# Nanobody substitutions against a bacterial cupin type-2 domain-containing protein

Target sequence: MTEGAMRLQAMATLLMENDRVRVWRYDFEPGAETGWHVHGHEYVITTLTDCALVLELPDGERRESFIPSGSAYSRPKGTEHNVINGGPAPMSFVEVELKDA

Starting nanobody, numbered sequentially like the target: QVQLQESGGGLEQAGDSLRLSCAASGLTVNIYLDGWFRQAPGKEREFVAYIRWSDGGTYYTNSVKGRFTISRDNAKNTVYLQMNSLKPEDTAVYYCARAGRSSDSSGPEADFYWGQGTQVTVSS

The predicted pose of the binder on its target:
Amino acid sequence: MTEGAMRLQAMATLLMENDRVRVWRYDFEPGAETGWHVHGHEYVITTLTDCALVLELPDGERRESFIPSGSAYSRPKGTEHNVINGGPAPMSFVEVELKDA
Amino acid sequence: QVQLQESGGGLEQAGDSLRLSCAASGLTVNIYLDGWFRQAPGKEREFVAYIRWSDGGTYYTNSVKGRFTISRDNAKNTVYLQMNSLKPEDTAVYYCARAGRSSDSSGPEADFYWGQGTQVTVSS
Repeated sequence: MTEGAMRLQAMATLLMENDRVRVWRYDFEPGAETGWHVHGHEYVITTLTDCALVLELPDGERRESFIPSGSAYSRPKGTEHNVINGGPAPMSFVEVELKDA
Repeated sequence: QVQLQESGGGLEQAGDSLRLSCAASGLTVNIYLDGWFRQAPGKEREFVAYIRWSDGGTYYTNSVKGRFTISRDNAKNTVYLQMNSLKPEDTAVYYCARAGRSSDSSGPEADFYWGQGTQVTVSS
């Protein structure tokens, strides 16, 4: 069996933006990913579904994680990772970037 | 600390059935799910199925839908994976897993707790 598929990309939809926040919706088919990125702001995540994540982190670290639907949490400016839907079902969350934080 | 112990793996022919068991012991607070992962040689570990604790909802990766069934026996603190119509591509080490928050966690993110794995080999 040869390598079969190109990497699936998460779909990012801008929901709103003002001078204080920028709000995105991310939708991931199973196996879809954001790609490696560095967050320029502190941000809040609210989960719209269960989120079974695989995180690729600096220095090649890989971590599995799970966040139930309807949860919220924040991460600091400078967070650097690739986020992958490691679960068996589509997942979605909203990301609220906090400007001037 | 929660401990998970798989059993029931073995060598099967394509088309056969096999049932895996995962007995849990120890305390985990705020359990979100019990599930099964598998890892084939040279591949990353992948989700196979899970059952949500809050409502009993079940989820399956596409390659096993209609063939595998996850279930839980709360009285025995045991999770099962019934694997029917086995295919050679199901060959892997199967790990049972539990996602739950530790008592020290302040956020919603769960840690996964893993069993040691049980080998399933399916020949054509």

All structures and binding effects here are model predictions, and experiments might show otherwise.

## L to A at position 33

In the starting design, the first incumbent, CDR1 residue L33 packed against target F66. The takeaway for this mutant was that predicted binding deteriorated. It had no reliable pose, perhaps because alanine covered less of the ring.

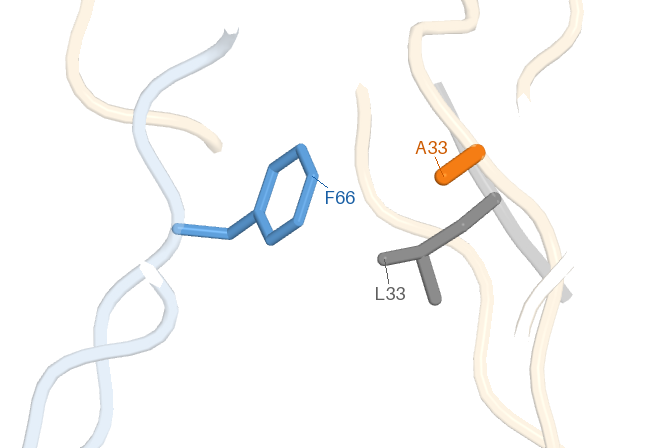
L33A beside target F66, with the old side chain gray, the new one orange and the target blue. The close-ups each come from a single predicted structure, whose polar contacts are dashed; the description keeps to bonds found in a majority of the models.

## A to L at position 99

A99 in CDR3 also lay against target F66. The outcome was a large predicted loss of binding. No convincing complex emerged, suggesting little room for leucine.

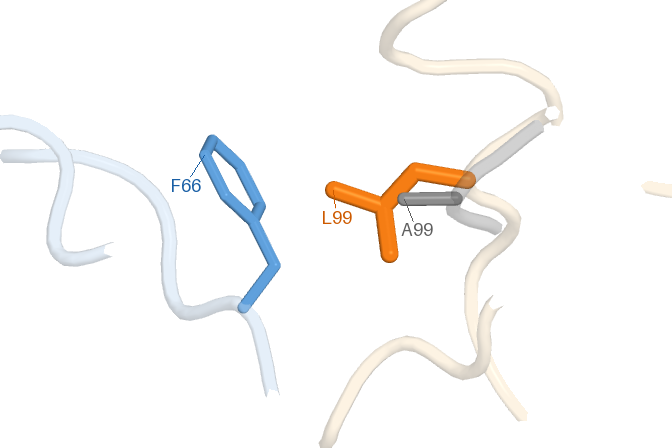
A99L, laid onto the earlier pose, with target F66.

## R to N at position 52 and P to F at position 108

R52 in CDR2 formed a salt bridge with target D50, while P108 in CDR3 rested on target I67, S71 and Y73. With both substitutions, the nanobody was predicted to bind much more loosely. Its placement was uncertain, and either the lost charge or the added bulk could have been responsible.

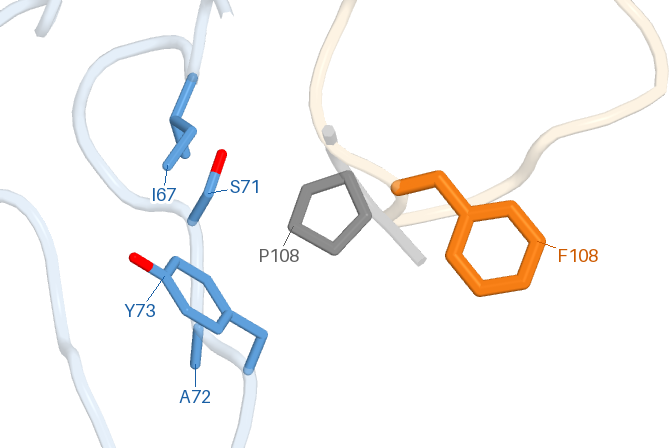
P108F with target I67, S71, A72 and Y73.

## Y to K at position 50

The nanobody's Y50, in CDR2, hydrogen-bonded to target D50 and packed against target P88. Here, predicted binding deteriorated sharply. No dependable pose was found. Lysine could in principle pair with aspartate, but probably could not replace the ring and its hydroxyl.

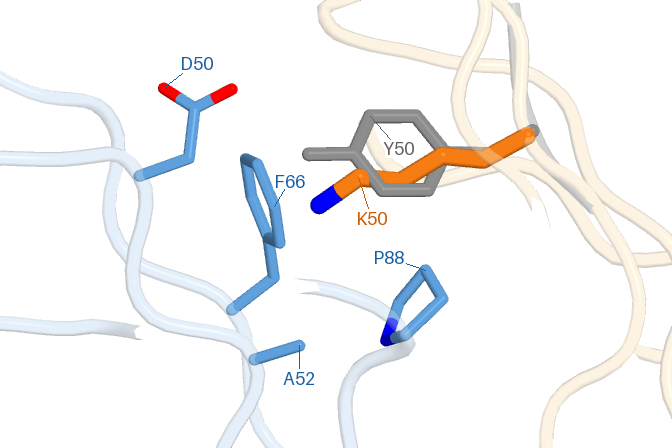
Y50K, laid onto the earlier pose, with target D50, A52, F66 and P88.

## L to A at position 33 and A to G at position 110

L33 and CDR3 residue A110 both touched target F66, and A110 also made a backbone-to-backbone hydrogen bond with it. The outcome was a predicted gain in binding, and this mutant became the incumbent.

A33 still touched F66, while G110 kept only the hydrogen bond. The pose shifted: nanobody Y32, F37 and Y50 gained packing on target I67, E64 and F66 respectively, while F47, Y50 and A99 lost it on target A52, P88 and F66. Since alanine at 33 had hurt alone, the benefit presumably came from glycine or the combination, perhaps by letting the nanobody settle differently around F66.

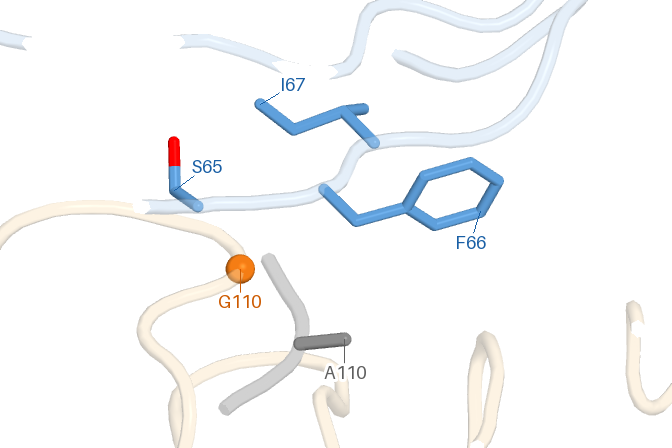
A110G with target S65, F66 and I67.

## G to D at position 107

The backbone of G107 in CDR3 hydrogen-bonded to target R75. With aspartate there, the nanobody was predicted to bind much more tightly, and this mutant became the incumbent.

D107 formed a salt bridge with R75, and this charge pairing probably drove the gain. The pose moved again, bringing nanobody F47 against target A52 and G87, and Y50 against target D50. The recent Y32 and F37 contacts disappeared, as did nanobody E44's packing on target R62.

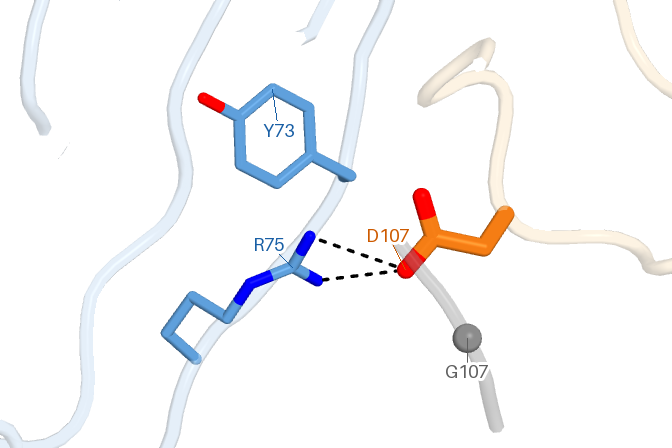
G107D with target Y73 and R75, the old binder laid onto the new pose.

## R to G at position 52 and F to H at position 112

R52 paired with target D50, and F112 in CDR3 lay along target E64, S65 and F66. The takeaway was a steep decline in predicted binding. The mutant could not be placed reliably. Losing the salt bridge, making a packing ring more polar, or both may have mattered.

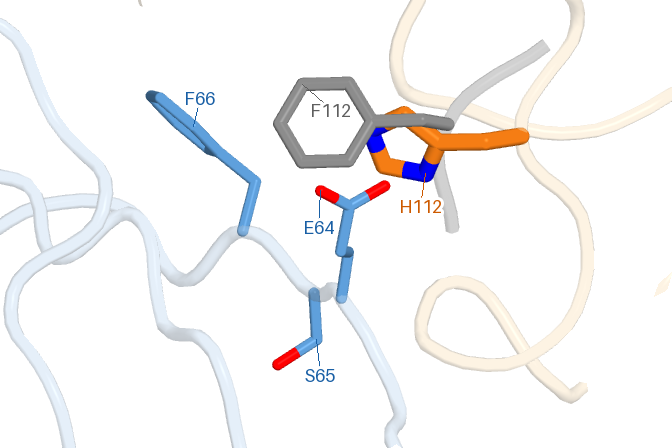
F112H, laid onto the earlier pose, with target E64, S65 and F66.

## R to P at position 52

This substitution changed only the arginine that paired with target D50. The outcome was a loss of predicted binding. P52 scarcely reached D50, and the missing salt bridge was the likely cost.

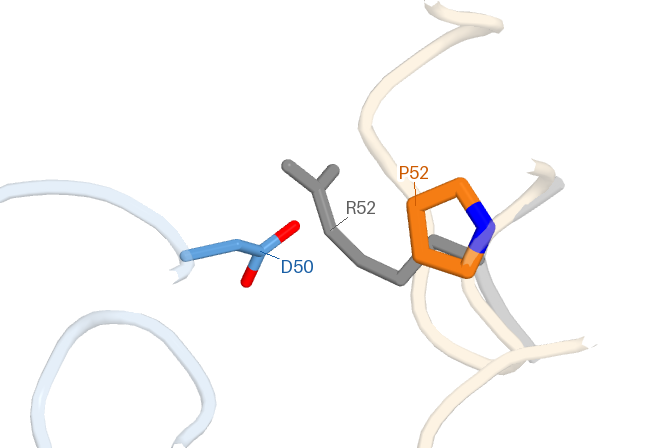
R52P with target D50.

## Y to A at position 32 and E to P at position 109

Y32 in CDR1 packed against target F66 and P68. E109 in CDR3 touched target S65 and I67, hydrogen-bonding to S65 and forming a salt bridge with target R75. Once both were replaced, modelled binding was far looser.

In a shifted pose, A32 kept only P68, while P109 made a backbone hydrogen bond to S65 and touched target Y73. The lost ring and the lost charge were both plausible causes.

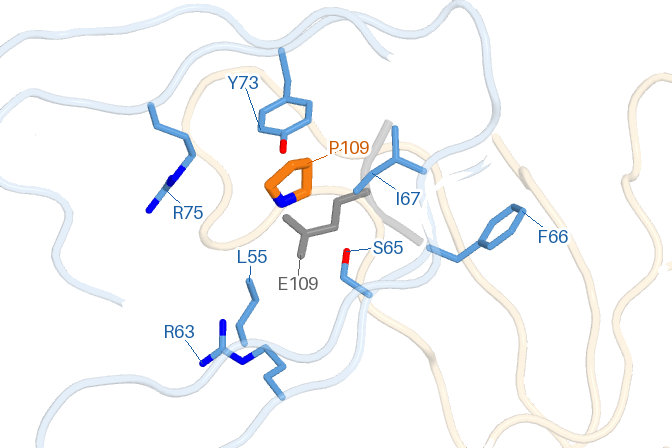
E109P with target L55, R63, S65, F66, I67, Y73 and R75.

## Y to R at position 32 and Y to H at position 59

Y32 rested on target F66 and P68, whereas Y59 in CDR2 only grazed target D50, P88 and A89. For this pair, predicted binding deteriorated greatly. No credible pose resulted. Arginine may have suited the nonpolar patch poorly, though neither substitution was tested alone.

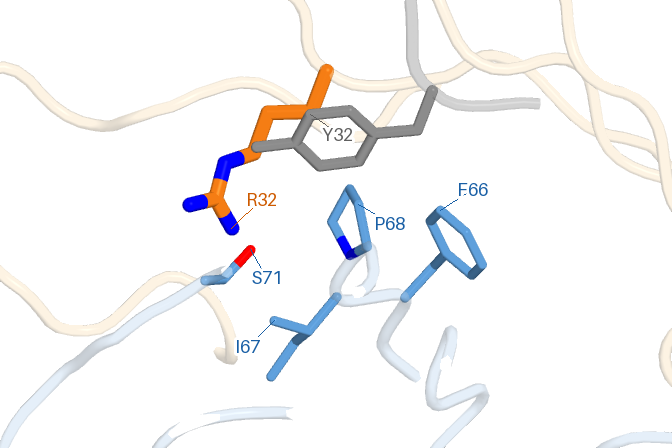
Y32R with target F66, I67, P68 and S71.

## D to W at position 107

D107 held a salt bridge with target R75. The outcome was a large loss of computed binding. W107 hardly touched R75, and neighbouring P108 lost target I67. A new salt bridge between nanobody D111 and target R63 did not compensate, supporting the inference that R75 favored an acidic partner at 107.

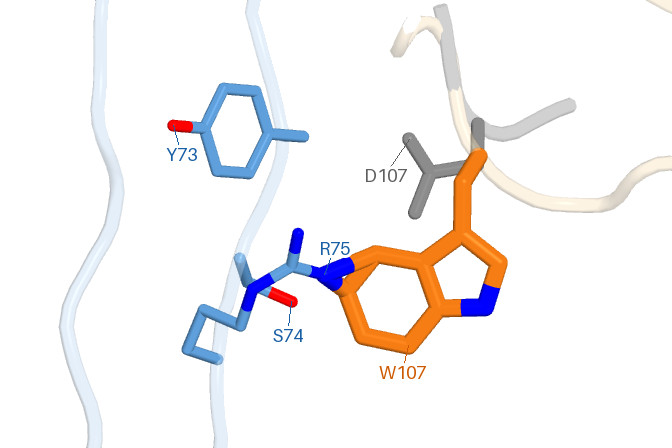
D107W with target Y73, S74 and R75.

## Y to L at position 32 and D to G at position 104

Y32 contacted target F66 and P68, while D104 in CDR3 had no consistent target contact. With these substitutions, the nanobody was expected to bind more loosely. L32 kept both contacts, G104 stayed without a steady partner, and nanobody E109 and D111 gained salt bridges to target R63. The contacts did not explain the decline.

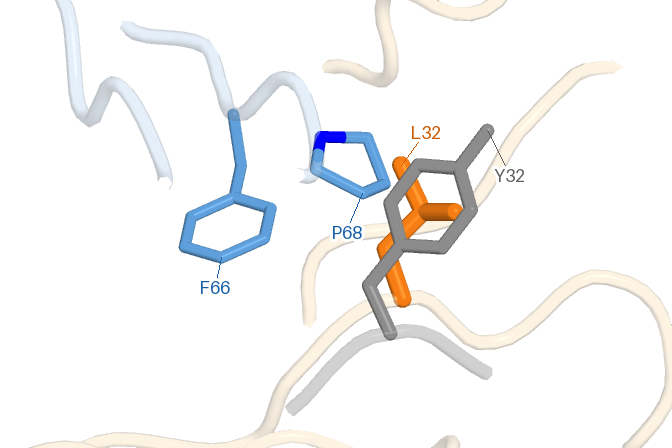
Y32L with target F66 and P68.

## Y to P at position 32

Proline replaced the tyrosine lying against target F66 and P68. The takeaway was that predicted binding fell steeply. The pose was unreliable, possibly because proline removed the aromatic surface and constrained the CDR1 backbone.

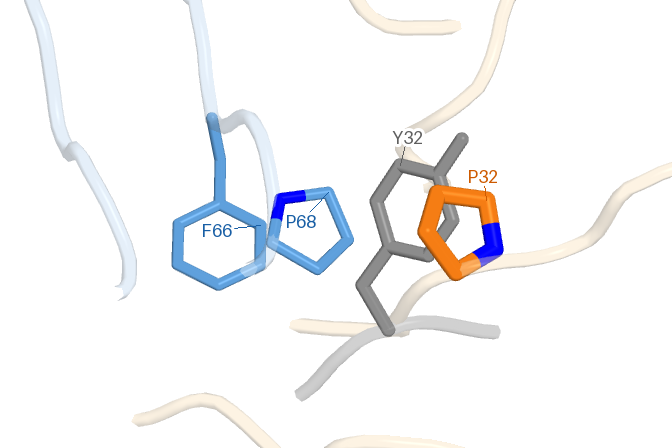
Y32P with target F66 and P68.

## Y to F at position 32

This substitution removed just the hydroxyl from the ring touching target F66 and P68. The outcome was a large predicted loss of binding. F32 retained both contacts and nanobody W114 gained one with target E64, so the contacts offered no explanation. The hydroxyl apparently mattered in some other way.

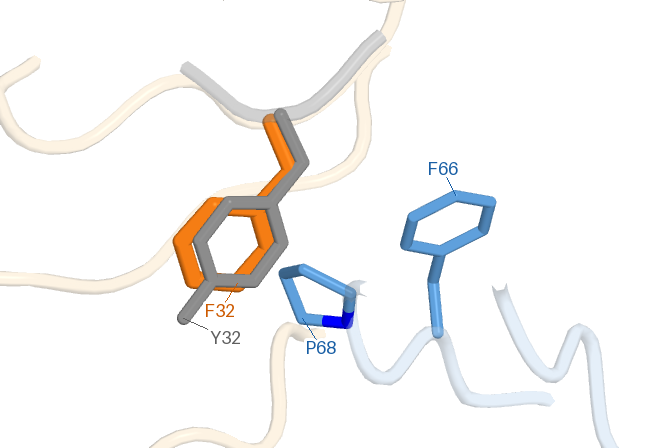
Y32F with target F66 and P68.

## Y to F at position 50

The incumbent's Y50 hydrogen-bonded to target D50 and packed against it, F66 and P88. With phenylalanine there, the nanobody was predicted to bind far more loosely. No trustworthy pose emerged. Taken with the lysine mutant, this suggested that neither a bare ring nor a flexible hydrogen-bond donor could replace tyrosine.

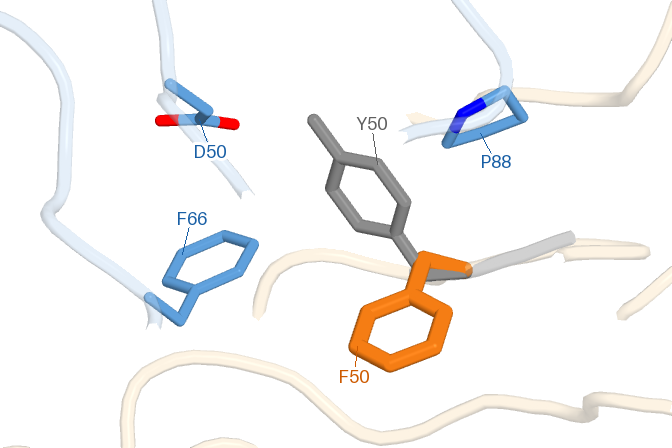
Y50F, laid onto the earlier pose, with target D50, F66 and P88.

## R to L at position 52

Leucine replaced the salt-bridge partner of target D50. Here, modelled binding deteriorated severely. The complex was poorly defined. Every replacement tried at 52 was uncharged and appeared in a weaker-scoring mutant, consistent with D50 needing a positive partner.

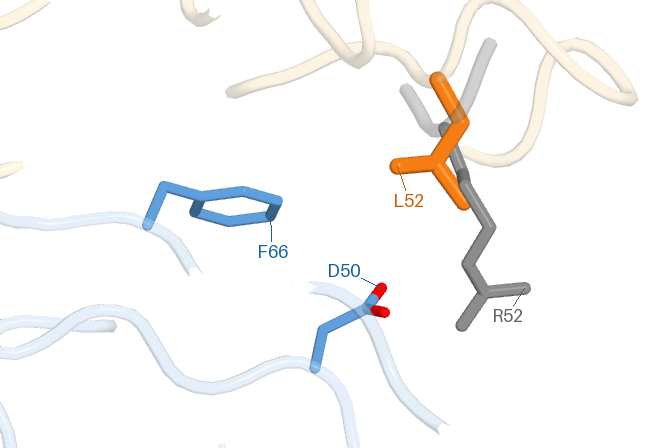
R52L with target D50 and F66.

## A to I at position 99 and P to I at position 108

A99 was by now back against target F66, and P108 rested on target I67, S71 and Y73. The outcome was a loss of predicted binding. I99 still touched F66, but nanobody A33 no longer did, and I108 lost I67. Crowding may have been responsible, although the substitutions' effects could not be separated.

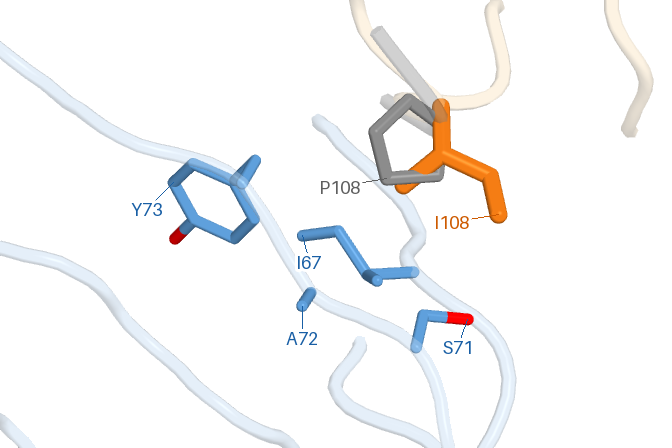
P108I with target I67, S71, A72 and Y73.

## What the predictions favor

The best design carried L to A at position 33, G to D at position 107 and A to G at position 110. It had a confidently modelled interface and was predicted to bind far better than the start.

Final sequence: QVQLQESGGGLEQAGDSLRLSCAASGLTVNIYADGWFRQAPGKEREFVAYIRWSDGGTYYTNSVKGRFTISRDNAKNTVYLQMNSLKPEDTAVYYCARAGRSSDSSDPEGDFYWGQGTQVTVSS

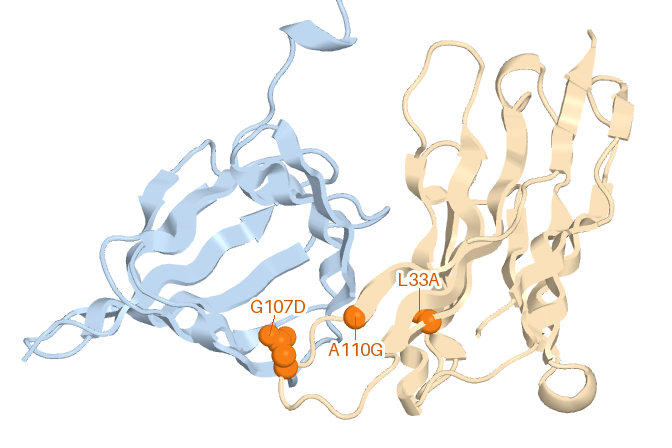
The final complex, with the target pale blue, the nanobody pale orange and side chains that differ from the start as orange spheres.

Around target F66, the predictions favored tyrosine at nanobody position 32 and small residues at 33, 99 and 110, with A33 helpful only in the company of G110. The backbone at 110 hydrogen-bonded to the target strand, flanked by nanobody P108 and F112.

Target R75 favored an acid at 107, alongside nanobody E109. Target D50 favored arginine at 52 and tyrosine at 50. Framework residues completed the interface, with R45 pairing with target E64, and F47 and T61 resting on target P88, though these were never varied.

The predictions argued against adding bulk at 99, removing the charge at 52 or 107, and replacing tyrosine at 32 or 50, even with phenylalanine.